# Reading a minibinder interface on ribonuclease H

The target is a viral ribonuclease H, or one domain of it, and the binder is a 64-residue miniprotein. No design here has been made or tested; structures and binding effects alike are predictions.

Target sequence: MYNIFTDGACRGNPGAASWAFVVYNSSGDEVGHKSGIDGLSTNNAMELEAILSALCHVATNADKYKSVGGVTIHTDSAFCVNVVTQWMDGWQANGWTKKSPGPIKNLEVIKKIHKYWHICGNTVGNVQLAKVAGHSGVRGNERADELCNIALDTMK

Starting binder: SQEEIDFAIEELTEELLKVQKAEKIVKGADFGKKNAYKKRVLQIYLAEVEENIDAQIQELEGMQ

Computed backbone of the complex, before any changes:
């Protein structure tokens, strides 16, 4: 079973922003990572983007992830865990609407997350999203944070 | 209690509506070309404030 750690970072909120994910194999070795930048974004948007990018990666490599017994994706964002595991299926079922007034923010990326979350579930089977405590000393979370900071440093 | 949850949702909904009113005012306002970046930053800021209030409301709704 593989583990993927995701993170988003922002210098100011809104501000210069980045996202990253890092992939660990069943032995705990880092076997891949990816990052991206945005000149002006938010903490929530970058956390969502990291999860979307990880899901796209898993979907692209579904045979691999199925053969290793699945994957757990880790985030320190309670907001993202709630969106993916509690809210987005209900929003989709209601035509992408919510009970409270006004539109769902970040809806374009959330629709893509919904799509790839269910593709990953259908093609890999065992795909989980887990909350990791921020600043907890968990190696993969610290590595994802480091990758975000490296990406931000390239934006000079 | 359910009464405390209902009251909290009502208060957060009032704050949500205030933020949405601010978003409408900012969207319709002419900041001029010199301040176009400041307008975009403010719009993005207000959008995330709204999203975080919505998240709190939805968490409370899930507790009902």
């Amino acid at each position: 079973m593989y583990n993927i750690f995701t993170d988003g970072a922002c210098r100011g909120n809104p501000g210069a922003a980045s996202w990253a994910f890092v992939v660990y194999n069943s032995s705990g070795d880092e076997v891949g990572h990816k990052s991206g930048i945005d000149g002006l974004s938010t903490n929530n948007a970058m956390e969502l983007e990291a999860i979307l990018s990880a899901l796209c990666h898993v979907a692209t490599n579904a045979d691999k992830y199925k053969s290793v017994g699945g994957v757990t994706i880790h985030t320190d964002s309670a907001f993202c865990v709630n969106v993916v595991t509690q809210w987005m299926d209900g929003w989709q079922a209601n035509g992408w609407t919510k009970k409270s007034p006004g539109p769902i923010k970040n809806l374009e990326v959330i629709k893509k997350i919904h799509k790839y979350w269910h593709i990953c579930g259908n093609t890999v089977g065992n795909v989980q999203l887990a909350k990791v405590a921020g600043h907890s000393g968990v190696r993969g979370n610290e590595r994802a944070d480091e990758l975000c900071n490296i990406a931000l440093d390239t934006m000079k | 209690s359910q009464e405390e949850i209902d009251f909290a949702i009502e208060e957060l909904t009032e704050e949500l509506l205030k933020v949405q009113k601010a978003e409408k005012i900012v969207k319709g306002a002419d900041f001029g070309k010199k301040n176009a970046y400041k307008k975009r930053v403010l719009q993005i800021y207000l959008a995330e404030v709204e999203e975080n209030i919505d998240a709190q409301i939805q968490e409370l709704e899930g507790m009902q």

The binder's first helix rests against target P101. Its second runs from target P14 and L40, past the polar N13, T42 and N44 and the positively charged K105, to the aromatic F79, W87 and W91.

Each trial modifies the incumbent, the best design so far, and is compared with it. Swaps always name binder residues, and the partners they touch belong to the target.

## Trial 1

V41 rests on L40, and N52 hydrogen-bonds to N44. If you tried V41L with N52E, what would you anticipate for binding?

Result: A predicted decline. L41 shifts to P14 and E52 keeps the N44 bond, but binder E48 loses its bonds to N13 and the N44 backbone. A new negative charge one turn away may unsettle it.

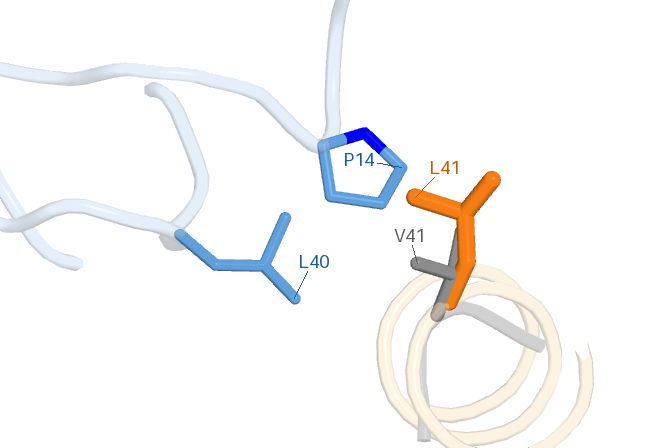
V41L near P14 and L40, with the old side chain gray, the new one orange and target residues blue. Only one of the repeated predictions is pictured each time, with dashes for its possible hydrogen bonds; a bond that most other predictions lack is treated as absent in the text.

## Trial 2

E50 forms a salt bridge with K105, and E61 lies against K99. Gain, loss or no change from E50V with E61D?

Result: A large predicted loss. The variant cannot be placed reliably on the target. Valine cannot pair with lysine, a plausible cause, though shortening E61 may contribute.

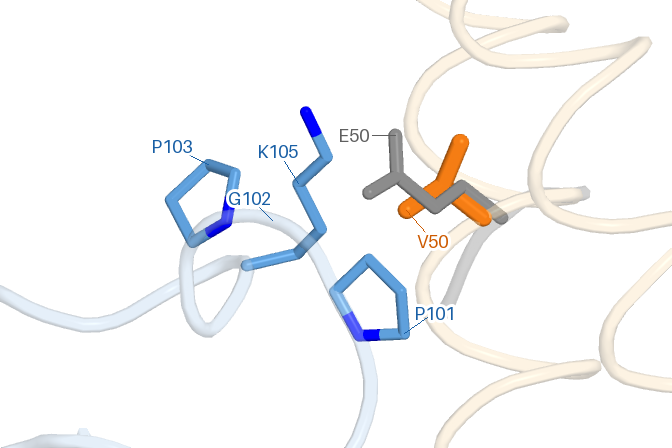
E50V near P101, P103 and K105, with the variant laid onto the earlier pose.

## Trial 3

A47 touches K105, while E51 contacts F79 and K105 and hydrogen-bonds to N44 and N106. Give a verdict on A47D with E51Q: is predicted binding tighter, looser or the same?

Result: Tighter, as modelled, and this becomes the incumbent. D47 adds a salt bridge to K105. Q51 keeps the old contacts and also bonds to the K105 backbone, as an amide can donate hydrogen bonds. Either swap could explain the gain.

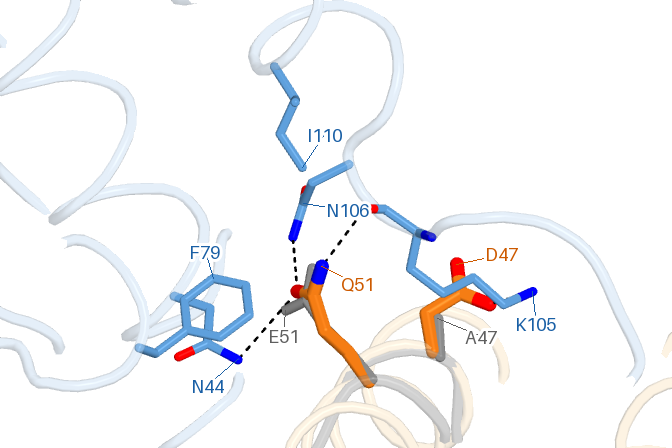
E51Q and A47D near N44, F79, K105 and N106.

## Trial 4

Q51 hydrogen-bonds to N44, N106 and the K105 backbone, and N52 to N44. Would Q51Y with N52E be expected to bind less well than the incumbent?

Result: Yes, much weaker binding is predicted. Y51 touches those partners without bonding to them, perhaps because its ring is too bulky. E52 holds N44, but binder E48 loses N13 and binder E59 its bond to N82.

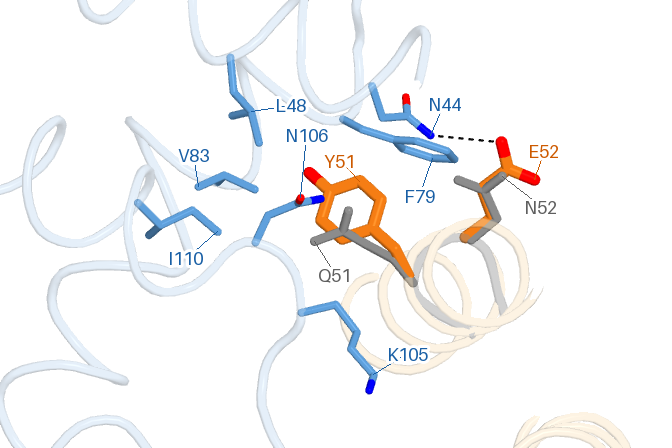
Q51Y and N52E near N44, F79, K105 and N106.

## Trial 5

Q58 lies against W87 and W91. Any predicted binding benefit from Q58M?

Result: No predicted benefit or harm, so the incumbent stays. M58 covers the same rings, while binder Q51 loses its N44 bond. A long, flexible side chain seems to serve here whether polar or not.

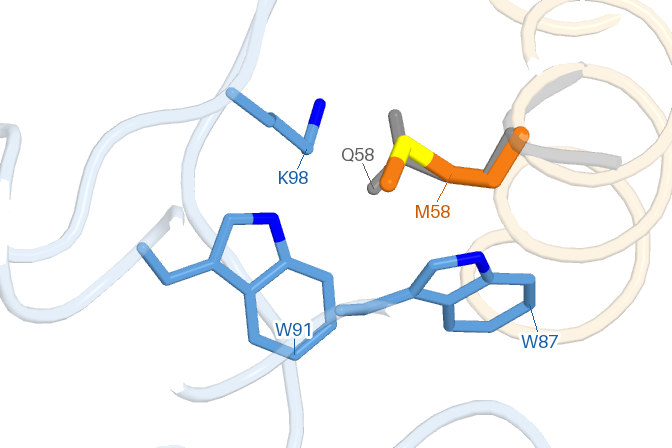
Q58M near W87, W91 and K98.

## Trial 6

Q20 hydrogen-bonds to the P101 backbone, and E48 to N13, T42 and N44. Is modelled binding preserved with Q20M and E48R?

Result: No, predicted binding is sharply reduced, and no dependable pose emerges. Methionine lacks glutamine's amide, and arginine replaces a hydrogen-bond acceptor with a longer, positive donor. Either could dislodge the binder.

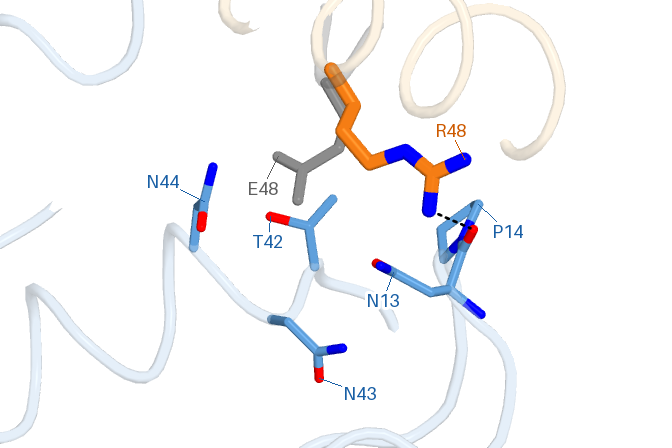
E48R near N13, T42, N43 and N44.

## Trial 7

E48 bonds to N13, T42 and N44, while E59 bonds to N82 and touches W87. What would you anticipate from E48L with E59Y?

Result: A steep predicted decline. L48 occupies the same spot but cannot hydrogen-bond, and Y59 only grazes W87. Covering polar groups without offering them partners is probably costly.

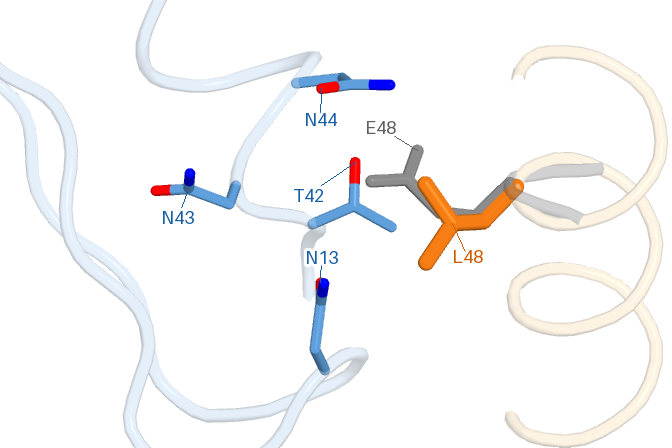
E48L near N13, T42, N43 and N44.

## Trial 8

E48 bonds to N13, T42 and N44, A55 sits against F79 and W87, and E59 reaches N82 and W87. Gain, loss or no change from E48H, A55L and E59S?

Result: A large computed loss. H48 bonds only to N13, L55 meets the same rings as alanine, and S59 hardly reaches W87. Binder Q51 also loses its N44 bond. The thinner polar network is the likely cause.

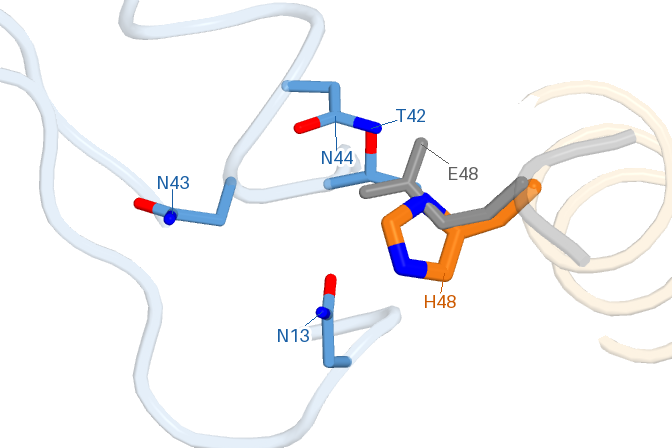
E48H near N13, T42, N43 and N44.

## Trial 9

I44 covers P14 and L40, Q51 bonds to N44, N106 and the K105 backbone, and D54 pairs with K98 and bonds to S100. Is computed binding tighter, looser or the same with I44V, Q51E and D54S?

Result: About the same in the prediction, so the incumbent stays. V44 keeps both partners, E51 gives up the backbone bond, and S54 largely withdraws. Binder Q58 gains a bond to W91. The lost interactions may be dispensable, or offset by this one.

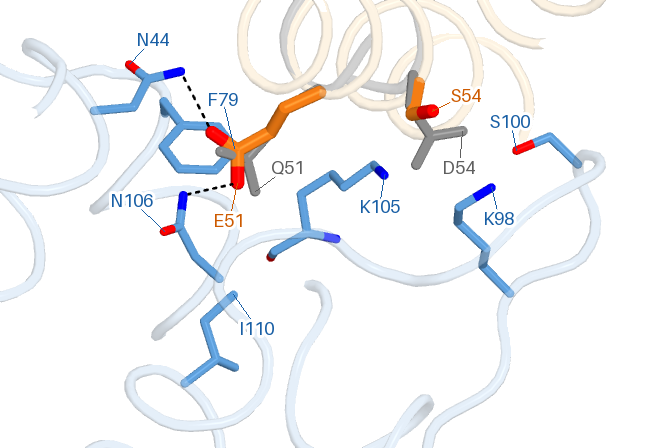
Q51E and D54S near N44, K98, S100 and K105.

## Trial 10

E48 and Q51 both bond to N44, and between them to N13, T42, K105 and N106. Would weaker binding be expected from E48L with Q51V?

Result: Yes, far weaker binding is predicted. The binder moves: L48 now meets target L52, and V51 meets V109 and K112. Without these polar side chains, it apparently loses what holds it in register.

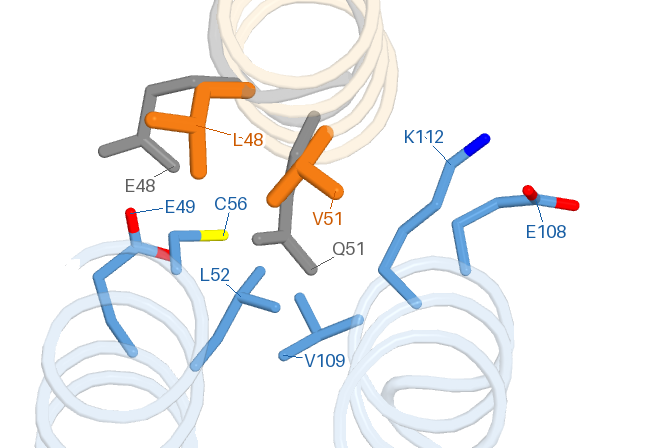
Q51V and E48L near target L52, V109 and K112, with the old binder laid onto the new pose.

## Trial 11

E50 touches K105 and forms a salt bridge with it. Any predicted binding benefit from E50D?

Result: Yes, a predicted benefit, giving a new incumbent. D50 keeps the salt bridge, while binder Q58 gains a bond to S100 and binder Q51 loses its bond to N44. The contacts offer no clear explanation, though a shorter acid may sacrifice less flexibility on pairing.

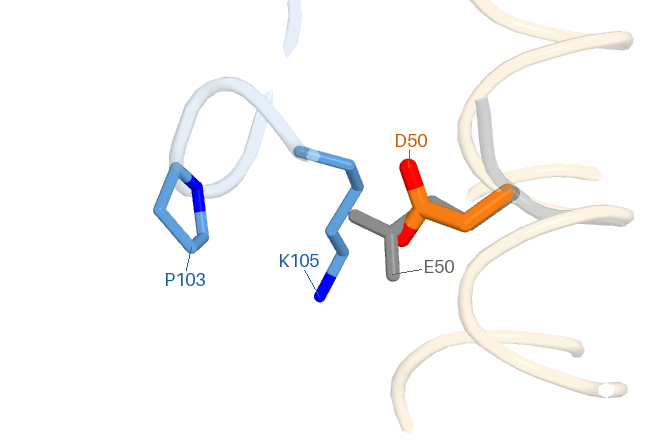
E50D near P103 and K105.

## Trial 12

E48 bonds to N13, T42 and N44, and D50 pairs with K105. Is predicted binding preserved with E48R and D50S?

Result: No, modelled binding falls steeply. R48 bonds only to the N13 backbone and leaves N44, while S50 scarcely meets K105. Both acids are gone, so the cost cannot be divided between them.

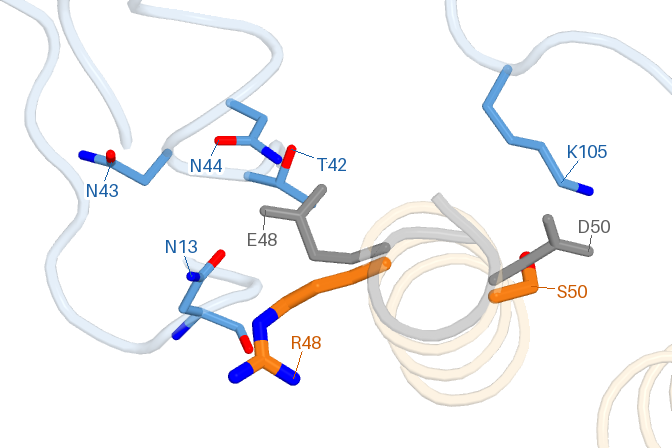
E48R and D50S near N13, T42, N44 and K105.

## Trial 13

D47 pairs with K105, and E59 reaches N82 and W87. If you tried D47P with E59D, what would you anticipate?

Result: A large predicted decline. P47 touches K105 without a salt bridge, and D59 only brushes its partners. Binder E48 loses N13 and binder V41 loses L40, consistent with proline distorting the helix, although its effect is not isolated.

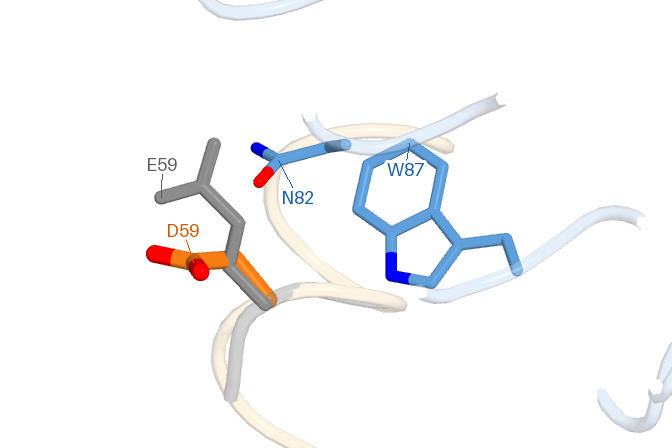
E59D near N82 and W87.

## Trial 14

I44 covers P14 and L40, E48 bonds to N13, T42 and N44, and E61 now only skims K99 and S100. Gain, loss or no change from I44W, E48Y and E61W?

Result: A predicted loss. W44 spreads onto S41, T42 and A45, and W61 settles against K99 and S100. However, Y48 bonds only to N13, and binder Q58 loses its W91 contact and S100 bond. Extra surface apparently cannot replace the missing hydrogen bonds.

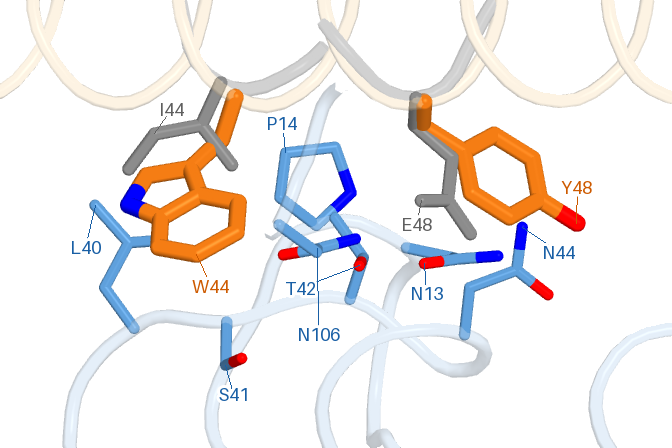
E48Y and I44W near N13, P14, L40, T42 and N44.

## Trial 15

A36, in the second helix, has no lasting contact with the target. Is modelled binding tighter, looser or the same with A36Q?

Result: The same, as computed, and the incumbent stays. Q36 finds no partner either, and both residues suit a helix, which probably explains the indifference.

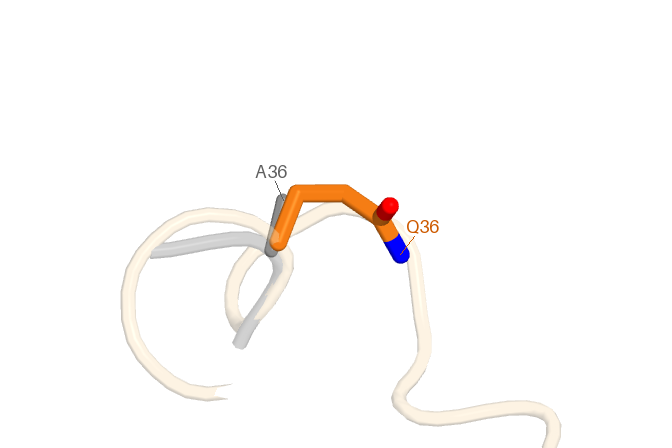
A36Q, with no target residue close enough to draw.

## Trial 16

Y37 touches L40, I44 covers P14 and L40, and D54 pairs with K98 and bonds to S100. Would weaker binding be expected from Y37R, I44L and D54S?

Result: No, better binding is predicted, and all three swaps enter the incumbent. R37 only skims G39 and L40, L44 extends to T42, and S54 simply touches K98. Binder E48 gains a bond to the N43 backbone, and binder Q58 trades its S100 bond for one to W91. Leucine may seat the helix better, but no swap can be credited alone.

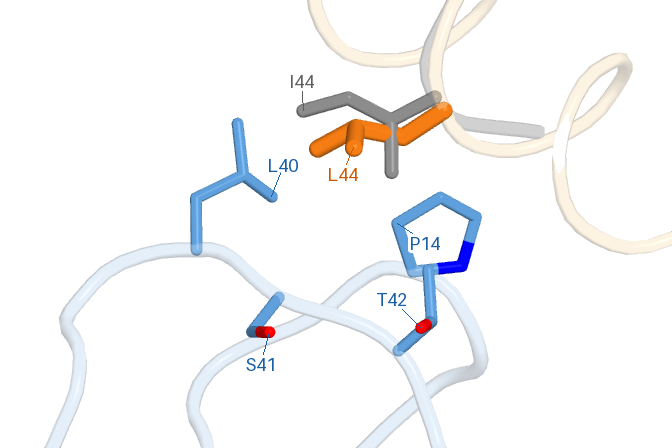
I44L near P14, L40, S41 and T42.

## Trial 17

L44 covers P14, L40 and T42, Q58 touches W87 and bonds to W91, and E59 now just rests on W87. Any benefit from L44W, Q58L and E59D?

Result: None; the combination is a predicted liability. W44 adds S41 and A45, but binder R40 loses L40. L58 touches both tryptophans without the hydrogen bond, and D59 trades W87 for a bond to N82. Tryptophan may be too bulky at 44, though the other swaps could be responsible.

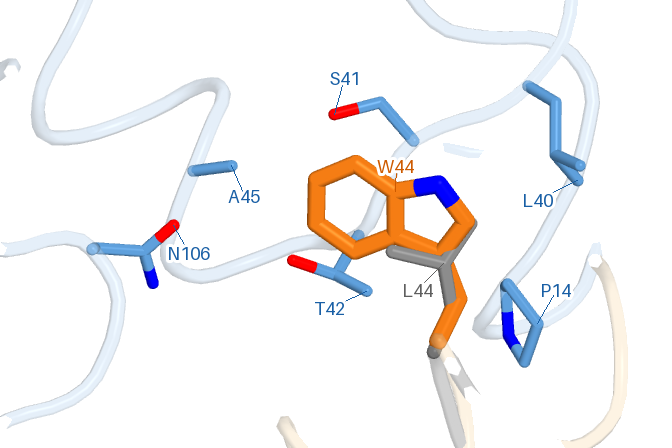
L44W near P14, L40, S41, T42 and A45.

## Trial 18

E48 bonds to N13, T42, N43 and N44, Q51 bonds to K105 and N106, and A55 sits against F79 and W87. Is computed binding preserved with E48H, Q51I and A55Y?

Result: No, predicted binding is greatly reduced. H48 retains only N13, I51 touches F79 and K105 without bonding, and Y55 gains no new partner. Binder D50 also loses its salt bridge and binder Q58 its W91 bond, suggesting disruption along the helix.

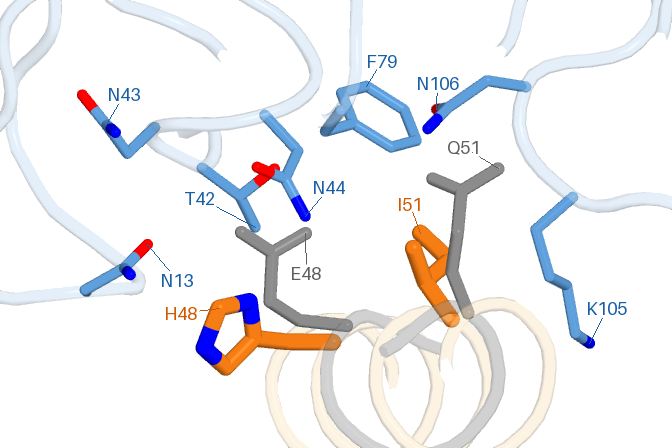
E48H and Q51I near N13, N44, F79, K105 and N106.

## What this target wants

The best design, from trial 16, carries Y37R, I44L, A47D, E50D, E51Q and D54S. It has a confidently modelled interface and is predicted to bind far better than the start.

Final binder: SQEEIDFAIEELTEELLKVQKAEKIVKGADFGKKNARKKRVLQLYLDEVDQNISAQIQELEGMQ

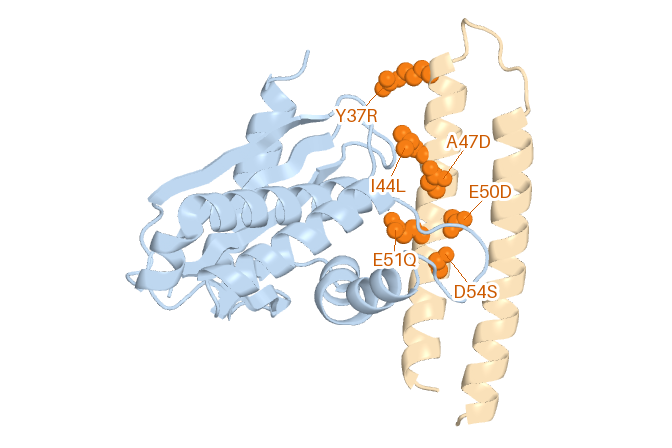
The final complex, with the target pale blue, the binder pale orange and side chains that differ from the start as orange spheres.

The predictions favor a polar center. Binder E48 bonds to target N13, T42, N43 and N44, and every variant replacing it fares worse, although always with other swaps present. Position 51 suits glutamine or glutamate, bonding to target N106. Target K105 favors surrounding acids: binder E23, D47 and D50, with aspartate preferred over glutamate at 50.

Around that center, the predictions favor a medium aliphatic side chain at binder 44, over target P14 and L40, and the first helix stays against target P101. Small A55 and flexible glutamine or methionine at 58 suit the target's aromatic patch, while binder 54 need not be acidic.

The predictions argue against nonpolar or aromatic residues at binder 48 and 51, a positive charge at 48, and removing the acid at 50. Proline at 47, glutamate at 52, tryptophan at 44, bulk at 55 and replacements for E59 also appear only in poorer designs, though none is tested alone.